Engineer: A phenylalanine on a beta strand, with hydrophobic neighbours around it, marks this site on CSM1, a subunit of the yeast monopolin complex.

The target sequence is: SNAENSEVIKDLYEYLCNVRVHKSYEDDSGLWFDISQGTHSGGSSDDYSIMDYKLGFVKGQAQVTEVIYAPVLKQRSTEELYSLQSKLPEYLFETLSFPLSSLNQFYNKIAKSLNK

The starting minibinder, 89 residues long, is: GESRVEKRFNARMLLRLLLAASEAGLDDDEEIVEKYRERSREAREELREAIRRARSPEELREILREAGRRYSEIIREVIEELKREAARR

In silico complex, binder last:
């Protein structure tokens, strides 16, 4: 059906956008995901386009869920960071917190930035 | 334990659930995840067994594709149920 075809196309798009969810886990602070997104073009470090980050779902004020985005940058070479910085807005290189209602927009924004 | 393939699939579906919940305006991840875990219990057990019995990479790919369709339905149902509950309050 058209609905089933839409789901198949959507899944293929996610694959082509190179989103890799490695694992999820829960701890005392909340529910966390380890994510890598993007591709390493041509095998060269100068064209590096993979961002690693953690996404956390934690209790904020008044029991409202907050999302924590935390980029994983500590093992990146200077060249890799420079390549990513040329492609991504500066705020994606800092830890961010935002409400769950903003997650879909945020996720789509990263996907657009890394898969051009 | 849970195989590497199973862990990755489960994490992917769980994130997909939270993305769908975000789009639907839901704001309590614990409630969302708990309902999802209840509704997906049977599917999760069947997937684990199917992965264990898979005899080729092609068979594994088909198992995961079918599971993806089944989990997408479960996610839709969970989100719709929670939307109805929120509206009734």
């Amino acid at each position: 059906s058209n609905a089933e075809n839409s789901e198949v196309i959507k899944d293929l798009y996610e694959y082509l956008c190179n989103v890799r969810v490695h694992k999820s886990y829960e701890d005392d602070s909340g529910l966390w995901f380890d994510i890598s997104q993007g591709t390493h073009s041509g095998g060269s470090s100068d064209d590096y386009s993979i961002m690693d980050y953690k996404l956390g779902f934690v209790k904020g004020q008044a029991q409202v869920t907050e999302v924590i985005y935390a980029p994983v940058l500590k093992q990146r070479s200077t060249e890799e960071l420079y390549s990513l910085q040329s492609k991504l807005p500066e705020y994606l290189f800092e830890t961010l917190s935002f409400p769950l209602s903003s997650l879909n927009q945020f996720y789509n924004k990263i996907a657009k930035s890394l898969n051009k | 334990g849970e195989s590497r393939v199973e862990k990755r699939f489960n994490a992917r579906m769980l994130l997909r659930l939270l993305l769908a919940a975000s789009e639907a305006g839901l704001d309590d991840d614990e409630e969302i995840v708990e309902k999802y875990r209840e509704r997906s219990r049977e599917a999760r057990e069947e997937l684990r067994e199917a992965i264990r019995r898979a005899r080729s990479p092609e068979e594994l790919r088909e198992i995961l594709r079918e599971a993806g369709r089944r989990y997408s339905e479960i996610i839709r149902e969970v989100i719709e149920e929670l939307k109805r509950e929120a509206a009734r309050r």

How do they meet?

Analyst: The binder's first helix lies across that residue, target Phe33, while the following loop and second helix reach target Thr65. All structures and outcomes here are computed predictions, with no laboratory measurement behind them.

Engineer: The first round swaps binder arginine 8 to serine. The arginine only grazes target Val21 and His22. Does it matter?

Analyst: Predicted binding is much weaker. The binder shifts, leaving Ser8 brushing target Glu94. Binder Ala11 loses target Lys23 and Ser24, and binder Leu15 loses target Phe33. That lost packing may explain the cost better than the arginine's own faint contacts.

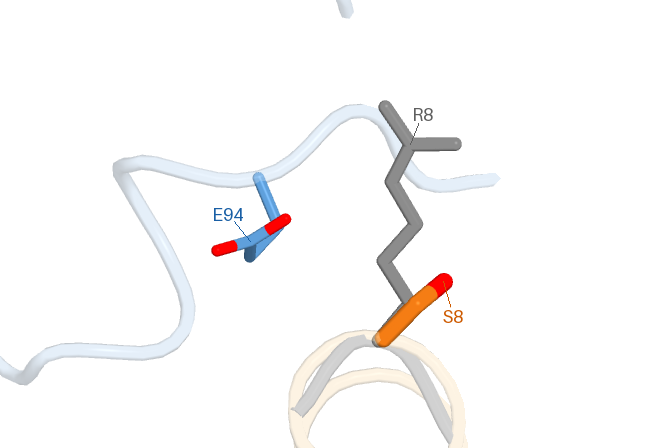
Arginine 8 to serine near target Glu94, with the old binder laid onto the new pose, the old side chain gray, the new orange and target residues blue. The close-ups each come from a single predicted structure, whose polar contacts are dashed; only those that persist from model to model count as bonds in the text.

Engineer: Back on the starting binder, take leucine 15 to lysine, serine 22 to valine, leucine 26 to methionine and aspartate 28 to tryptophan. Leu15 rests on target Phe33, Ser22 hydrogen-bonds to the target backbone at Leu100, Ser101 and Asn104, and the other two hardly make contact.

Analyst: The calculation strongly disfavors the set and finds no reliable placement. Burying a charge and removing the serine hydroxyl are both plausible causes.

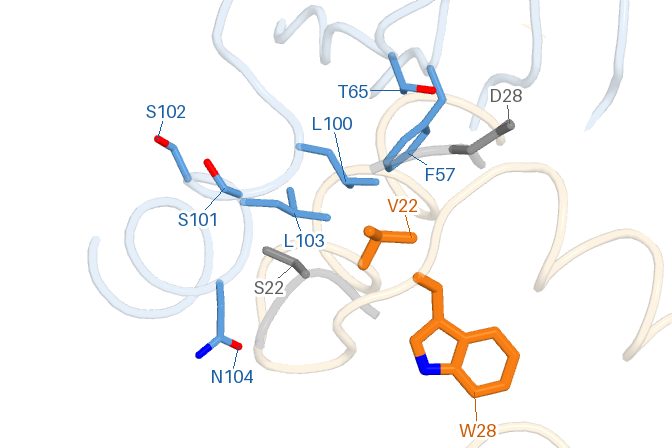
Serine 22 to valine and aspartate 28 to tryptophan, overlaid on the earlier pose near target Thr65, Leu100 and Asn104.

Engineer: What about alanine 11 to glutamine, leucine 18 to isoleucine, serine 22 to proline and aspartate 29 to phenylalanine? On the target, the alanine meets Lys23 and Ser24, the leucine Phe33 and Phe57, the serine that same backbone, and the aspartate Thr65.

Analyst: Predicted binding is far weaker, with no dependable pose. Proline could disturb the helix as well as remove hydrogen bonds, but no swap is isolated.

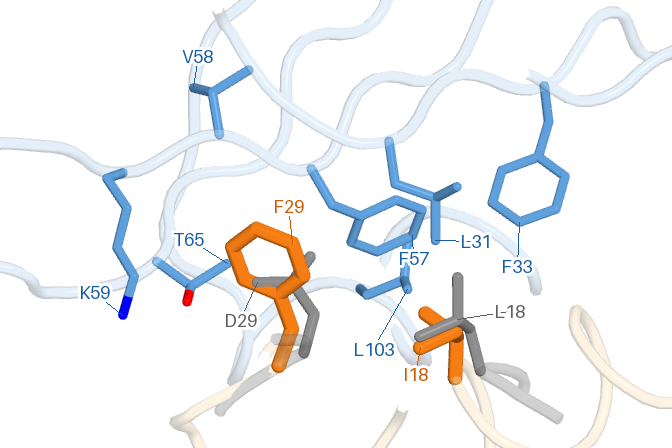
Aspartate 29 to phenylalanine and leucine 18 to isoleucine, with target Phe33, Phe57 and Thr65.

Engineer: And leucine 15 to methionine alone, where the binder touches target Phe33?

Analyst: It is heavily disfavored, and the binder's position becomes uncertain. The starting interface may be too marginal to absorb a more flexible side chain.

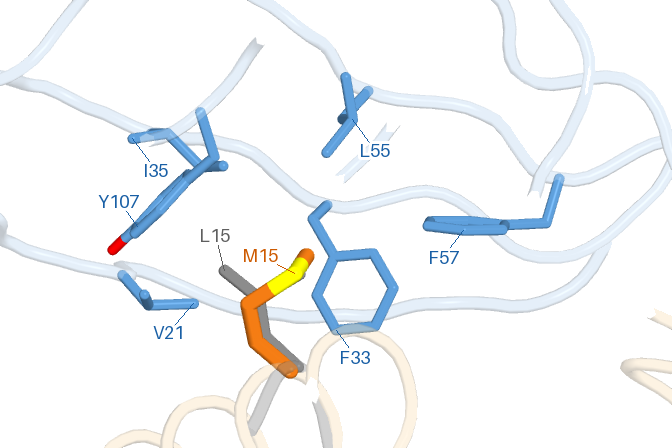
Leucine 15 to methionine, overlaid on the earlier pose near target Val21, Phe33 and Phe57.

Engineer: Next is aspartate 29 to leucine. The aspartate lies against target Thr65, hydrogen-bonding through both side chain and backbone.

Analyst: The calculation favors it, so this becomes the running best. Binder Leu29 keeps the backbone bond and packing with target Thr65 and adds target Phe57. Covering that ring seems worth more than the side-chain hydrogen bond.

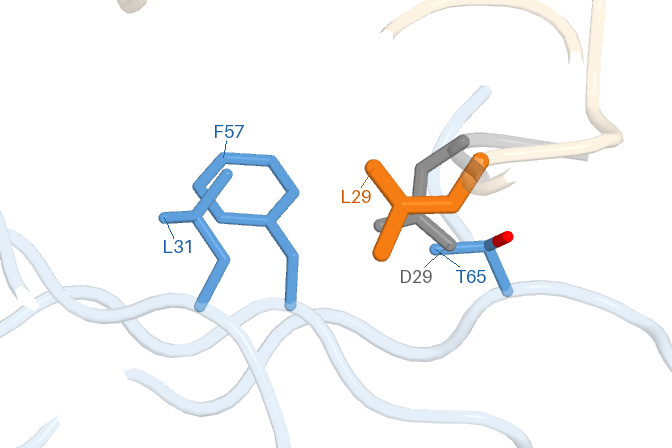
Aspartate 29 to leucine, with target Leu31, Phe57 and Thr65.

Engineer: With Leu29 in the binder, what does leucine 15 to methionine do? The leucine now touches target Phe33 and Phe57.

Analyst: Predicted binding is about the same, so leucine stays. Methionine keeps both rings and adds target Val21, while binder Arg12 gains target Ile9 and Glu14. Perhaps Leu29 steadies the binder enough to tolerate a previously costly swap.

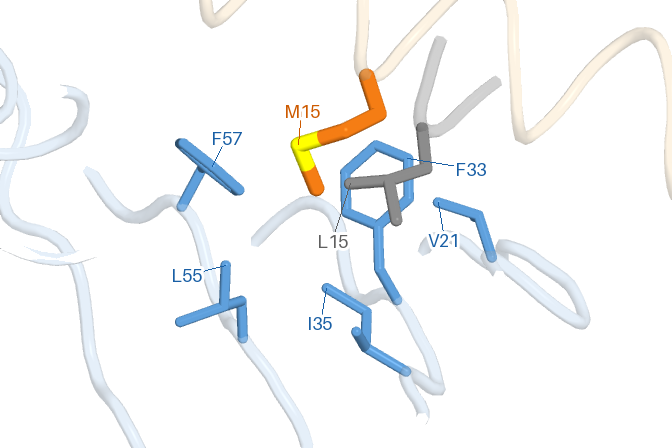
Leucine 15 to methionine among target Val21, Phe33 and Phe57.

Engineer: And binder leucine 15 to valine, against those same two rings?

Analyst: Predicted binding is weaker. Valine touches target Val21 and Phe33 but misses Phe57, and binder Leu14 loses target Leu31. Valine is probably too short to span the patch.

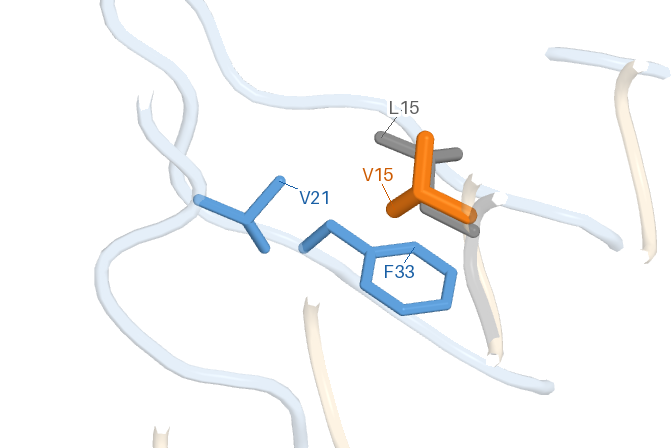
Leucine 15 to valine beside target Val21 and Phe33, with the old binder laid onto the new pose.

Engineer: How does glutamate 23 to aspartate fare? The glutamate just brushes target Asn104.

Analyst: The calculation is essentially indifferent, and the swap is dropped. Aspartate makes the same glancing contact, so shortening the acid presumably sacrifices little.

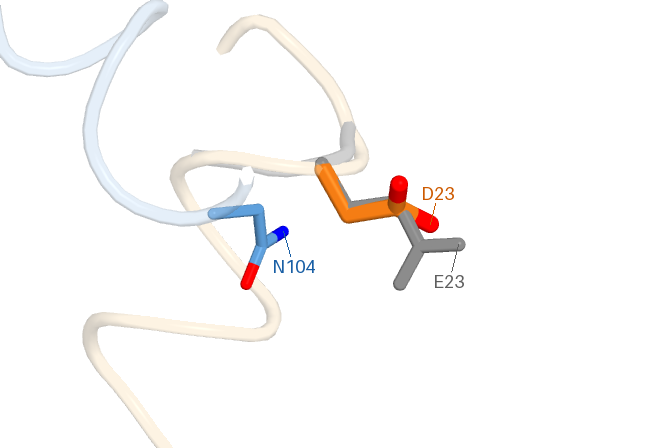
Glutamate 23 to aspartate beside target Asn104, with the old binder laid onto the new pose.

Engineer: Consider leucine 19 to valine. The leucine sits against target Leu103 and Tyr107, and its backbone bonds to target Asn104.

Analyst: Predicted binding hardly changes, and leucine remains. Valine keeps only target Leu103, but in a shifted pose binder Arg8 meets target His22 and binder Arg16 pairs with target Asp11. Those gains may offset the loss.

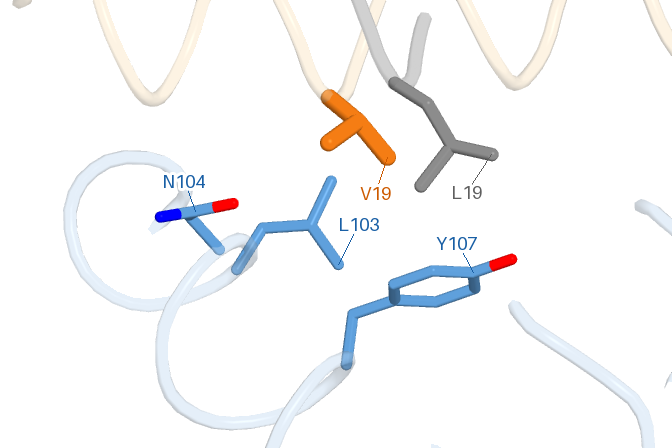
Leucine 19 to valine, with target Leu103, Asn104 and Tyr107.

Engineer: What about arginine 8 to glutamate, reversing the charge that skims target Val21 and His22?

Analyst: Predicted binding is stronger, and Glu8 joins Leu29 in the running best. It forms a salt bridge with target Arg20 and leans on target His22, while binder Arg12 pairs with target Glu14. An acid likely complements Arg20 where arginine would repel it.

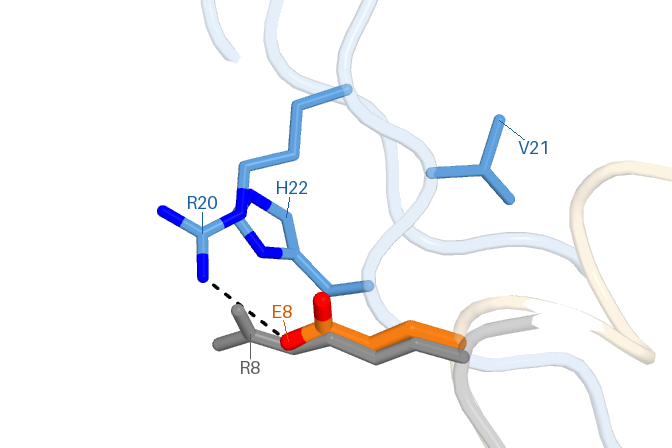
Arginine 8 to glutamate, with target Arg20, Val21 and His22.

Engineer: Now leucine 15 to arginine, at the binder's contact with target Phe33 and Phe57?

Analyst: The calculation disfavors it by a wide margin, and no trustworthy pose emerges. This hydrophobic patch probably cannot repay the cost of stripping water from a charge.

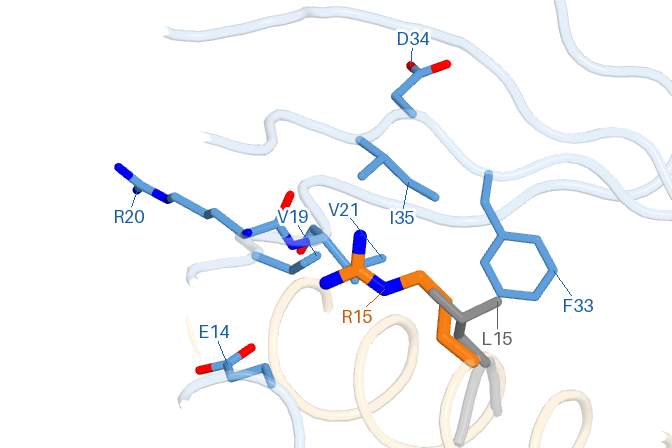
Leucine 15 to arginine, overlaid on the earlier pose near target Val21, Phe33 and Ile35.

Engineer: And leucine 15 to phenylalanine, starting from the same contacts?

Analyst: Predicted binding stays roughly level, so the running best stands. The ring reaches target Val21, Phe33, Ile35, Leu55 and Tyr107. As the pose shifts, binder Val5 and Pro57 gain target Asn5 and Glu4, but binder Glu8 loses target His22 and binder Arg12 loses its salt bridge. The changes may cancel.

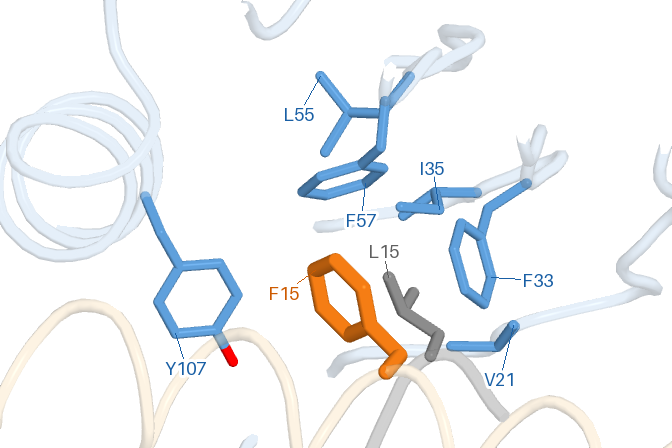
Leucine 15 to phenylalanine among target Val21, Phe33, Ile35, Leu55 and Tyr107.

Engineer: This round combines arginine 12 to glutamine, leucine 15 to phenylalanine, aspartate 28 to asparagine and isoleucine 79 to valine. Binder Arg12 pairs with target Glu14 and binder Leu15 touches the two rings. The loop aspartate and third-helix isoleucine have no lasting contact.

Analyst: The combination is favored, and all four enter the running best. In a shifted pose, binder Gln12 hydrogen-bonds to the backbone of target Val19 and Val21 and lies against target Tyr13. Binder Phe15 fills the same pocket as before, Asn28 grazes the target, and Val79 stays clear. Since phenylalanine alone is neutral, the glutamine's grip on the strand may contribute, but it is never tested separately.

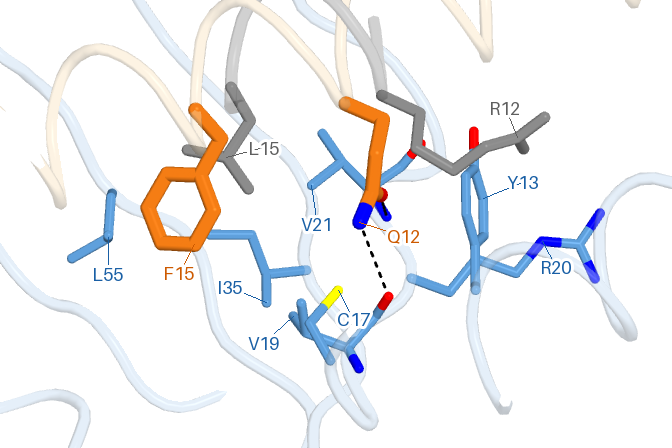
Leucine 15 to phenylalanine and arginine 12 to glutamine, with target Tyr13, Val19, Val21 and Ile35.

Engineer: Then take alanine 11 to glutamate, leucine 14 to glycine, leucine 19 to tyrosine and leucine 26 to tyrosine. In order, the old residues meet target Lys23 and Ser24, Leu31 and Phe33, Leu103 and Tyr107, and, faintly, Leu100 and Ser101.

Analyst: Predicted binding is much weaker. Binder Glu11 adds a hydrogen bond to target Ser24, but the glycine holds nothing, binder Tyr19 keeps only target Tyr107, and binder Tyr26 stays peripheral. Binder Phe15, Leu29 and Arg37 also lose contacts. Glycine is a reasonable suspect, since it removes packing and loosens helices, though the blame may be shared.

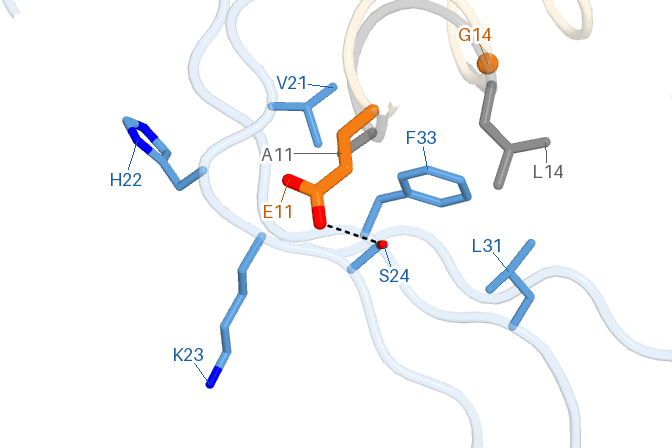
Alanine 11 to glutamate and leucine 14 to glycine, with target Lys23, Ser24, Leu31 and Phe33.

Engineer: What of glutamine 12 to isoleucine, leucine 18 to phenylalanine, leucine 29 to glutamine and glutamate 30 to aspartate? In the binder, Gln12 bonds to the target strand, Leu18 covers target Phe33 and Phe57, Leu29 meets target Leu31, Phe57 and Thr65, and Glu30 skims target Lys59 and Gly60.

Analyst: The calculation disfavors them, although binder Phe18 adds target Leu31 and Leu100 and binder Asp30 pairs with target Lys59. Isoleucine cannot make the strand hydrogen bonds, and binder Gln29 loses target Leu31, which together may outweigh the gains.

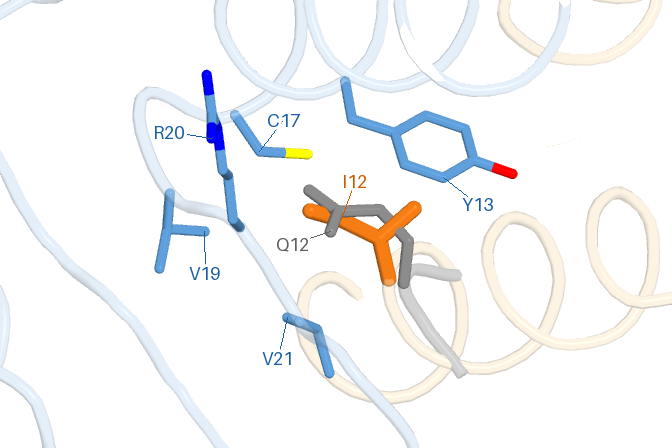
Glutamine 12 to isoleucine, with target Tyr13, Cys17, Val19 and Val21.

Engineer: How about binder alanine 11 to serine, against target Lys23 and Ser24?

Analyst: There is no real change in predicted binding, and alanine stays. Serine hydrogen-bonds to the side chain and backbone of target Ser24, perhaps merely replacing bonds to water.

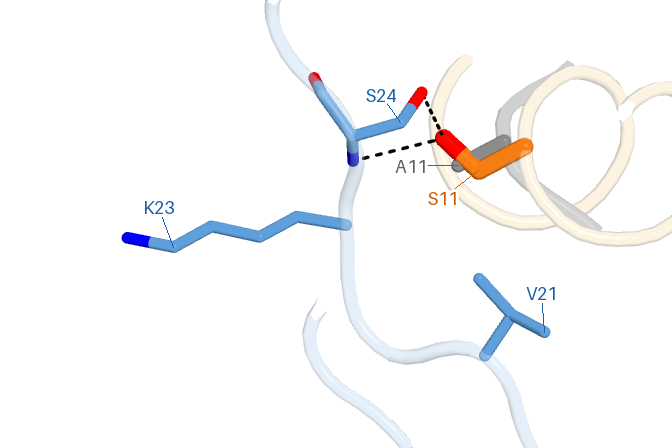
Alanine 11 to serine, with target Val21, Lys23 and Ser24.

Engineer: And binder leucine 18 to glutamine, over target Phe33 and Phe57?

Analyst: Predicted binding weakens. Glutamine still touches both rings, but binder Ser22 loses its bond to target Ser101, and both it and binder Glu23 lose packing on target Asn104. A polar amide likely suits this aromatic surface less well.

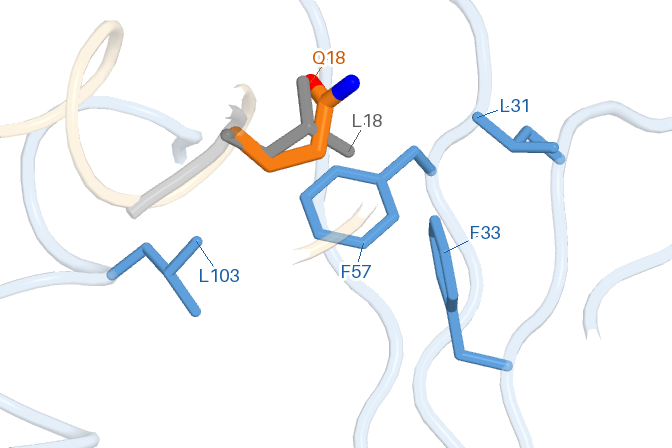
Leucine 18 to glutamine, with target Leu31, Phe33, Phe57 and Leu103.

Engineer: Another round has glutamine 12 to aspartate, leucine 14 to isoleucine, glutamate 30 to lysine and arginine 61 to glutamate. The glutamine holds the target strand, the leucine meets target Leu31 and Phe33, and the glutamate brushes target Lys59. The arginine, on the third helix, touches target Val8 and pairs with target Asp11.

Analyst: This is strongly disfavored, leaving no credible pose. An acid facing target Asp11 could be repelled, and aspartate cannot donate glutamine's hydrogen bonds, but the causes cannot be separated.

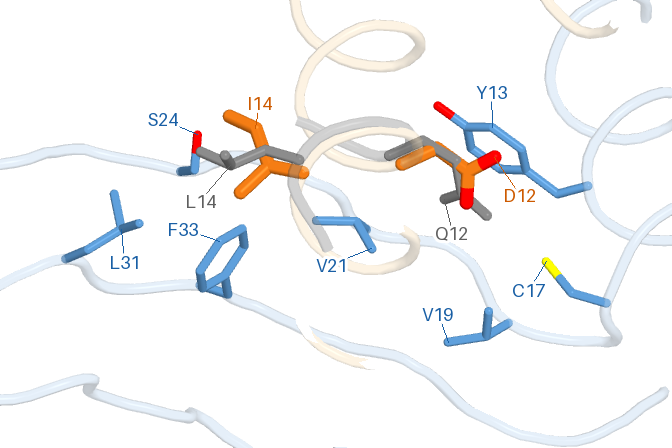
Glutamine 12 to aspartate and leucine 14 to isoleucine, overlaid on the earlier pose near target Val19, Val21, Leu31 and Phe33.

Engineer: What happens with leucine 14 to methionine, leucine 19 to glutamate, leucine 26 to valine and leucine 60 to histidine? Their target partners are, respectively, Leu31 and Phe33, Leu103 and Tyr107, a lightly touched Leu100 and Ser101, and Asn5.

Analyst: Predicted binding is weaker. Methionine keeps its partners, valine stays marginal and histidine moves to target Val8. Binder Glu19 scarcely reaches the target, binder Phe15 trades target Tyr107 for Phe57, and binder Ser22 loses some backbone bonds. Charge on a hydrophobic patch is one possible cause.

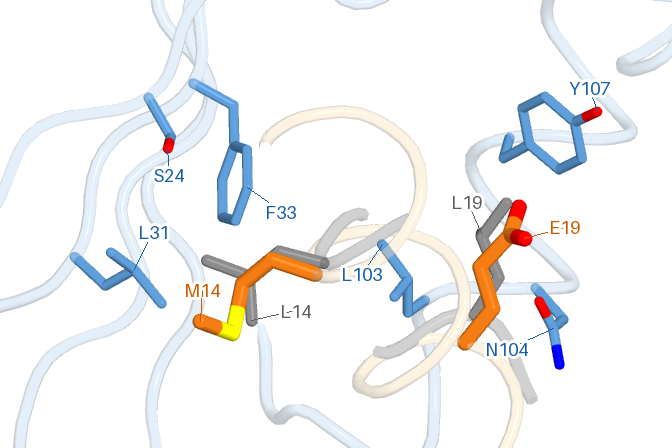
Leucine 19 to glutamate and leucine 14 to methionine, with target Leu31, Phe33, Leu103 and Tyr107.

Engineer: Which design comes out best overall?

Analyst: The binder carrying Glu8, Gln12, Phe15, Asn28, Leu29 and Val79, whose predicted binding is far stronger than the starting design's.

Its sequence is: GESRVEKEFNAQMLFRLLLAASEAGLDNLEEIVEKYRERSREAREELREAIRRARSPEELREILREAGRRYSEIIREVVEELKREAARR

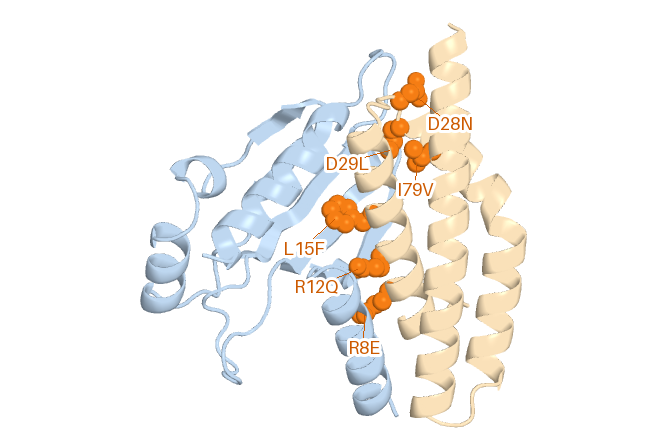
The whole final complex, target pale blue and binder pale orange, with side chains that differ from the start as orange spheres.

Engineer: So what does this target want from a binder?

Analyst: The predictions favor a hydrophobic face at binder positions 14, 15, 18, 19 and 29, covering target Leu31, Phe33, Phe57, Leu103 and Tyr107. Leucine serves at each. With binder Leu29 present, position 15 also accepts methionine or phenylalanine, and 19 accepts valine.

Around that face, they favor an acid at binder position 8 for target Arg20. The best design also has Gln12 and Ser22 bonding to target backbone, a small residue at 11, and Arg37 and Arg61 pairing with target Glu26 and Asp11, though none of these is individually shown to be necessary. The predictions argue against arginine or valine at binder position 15, glutamine at 18 and serine at 8, and, less certainly, glycine at 14, an acid at 19 or replacing Ser22.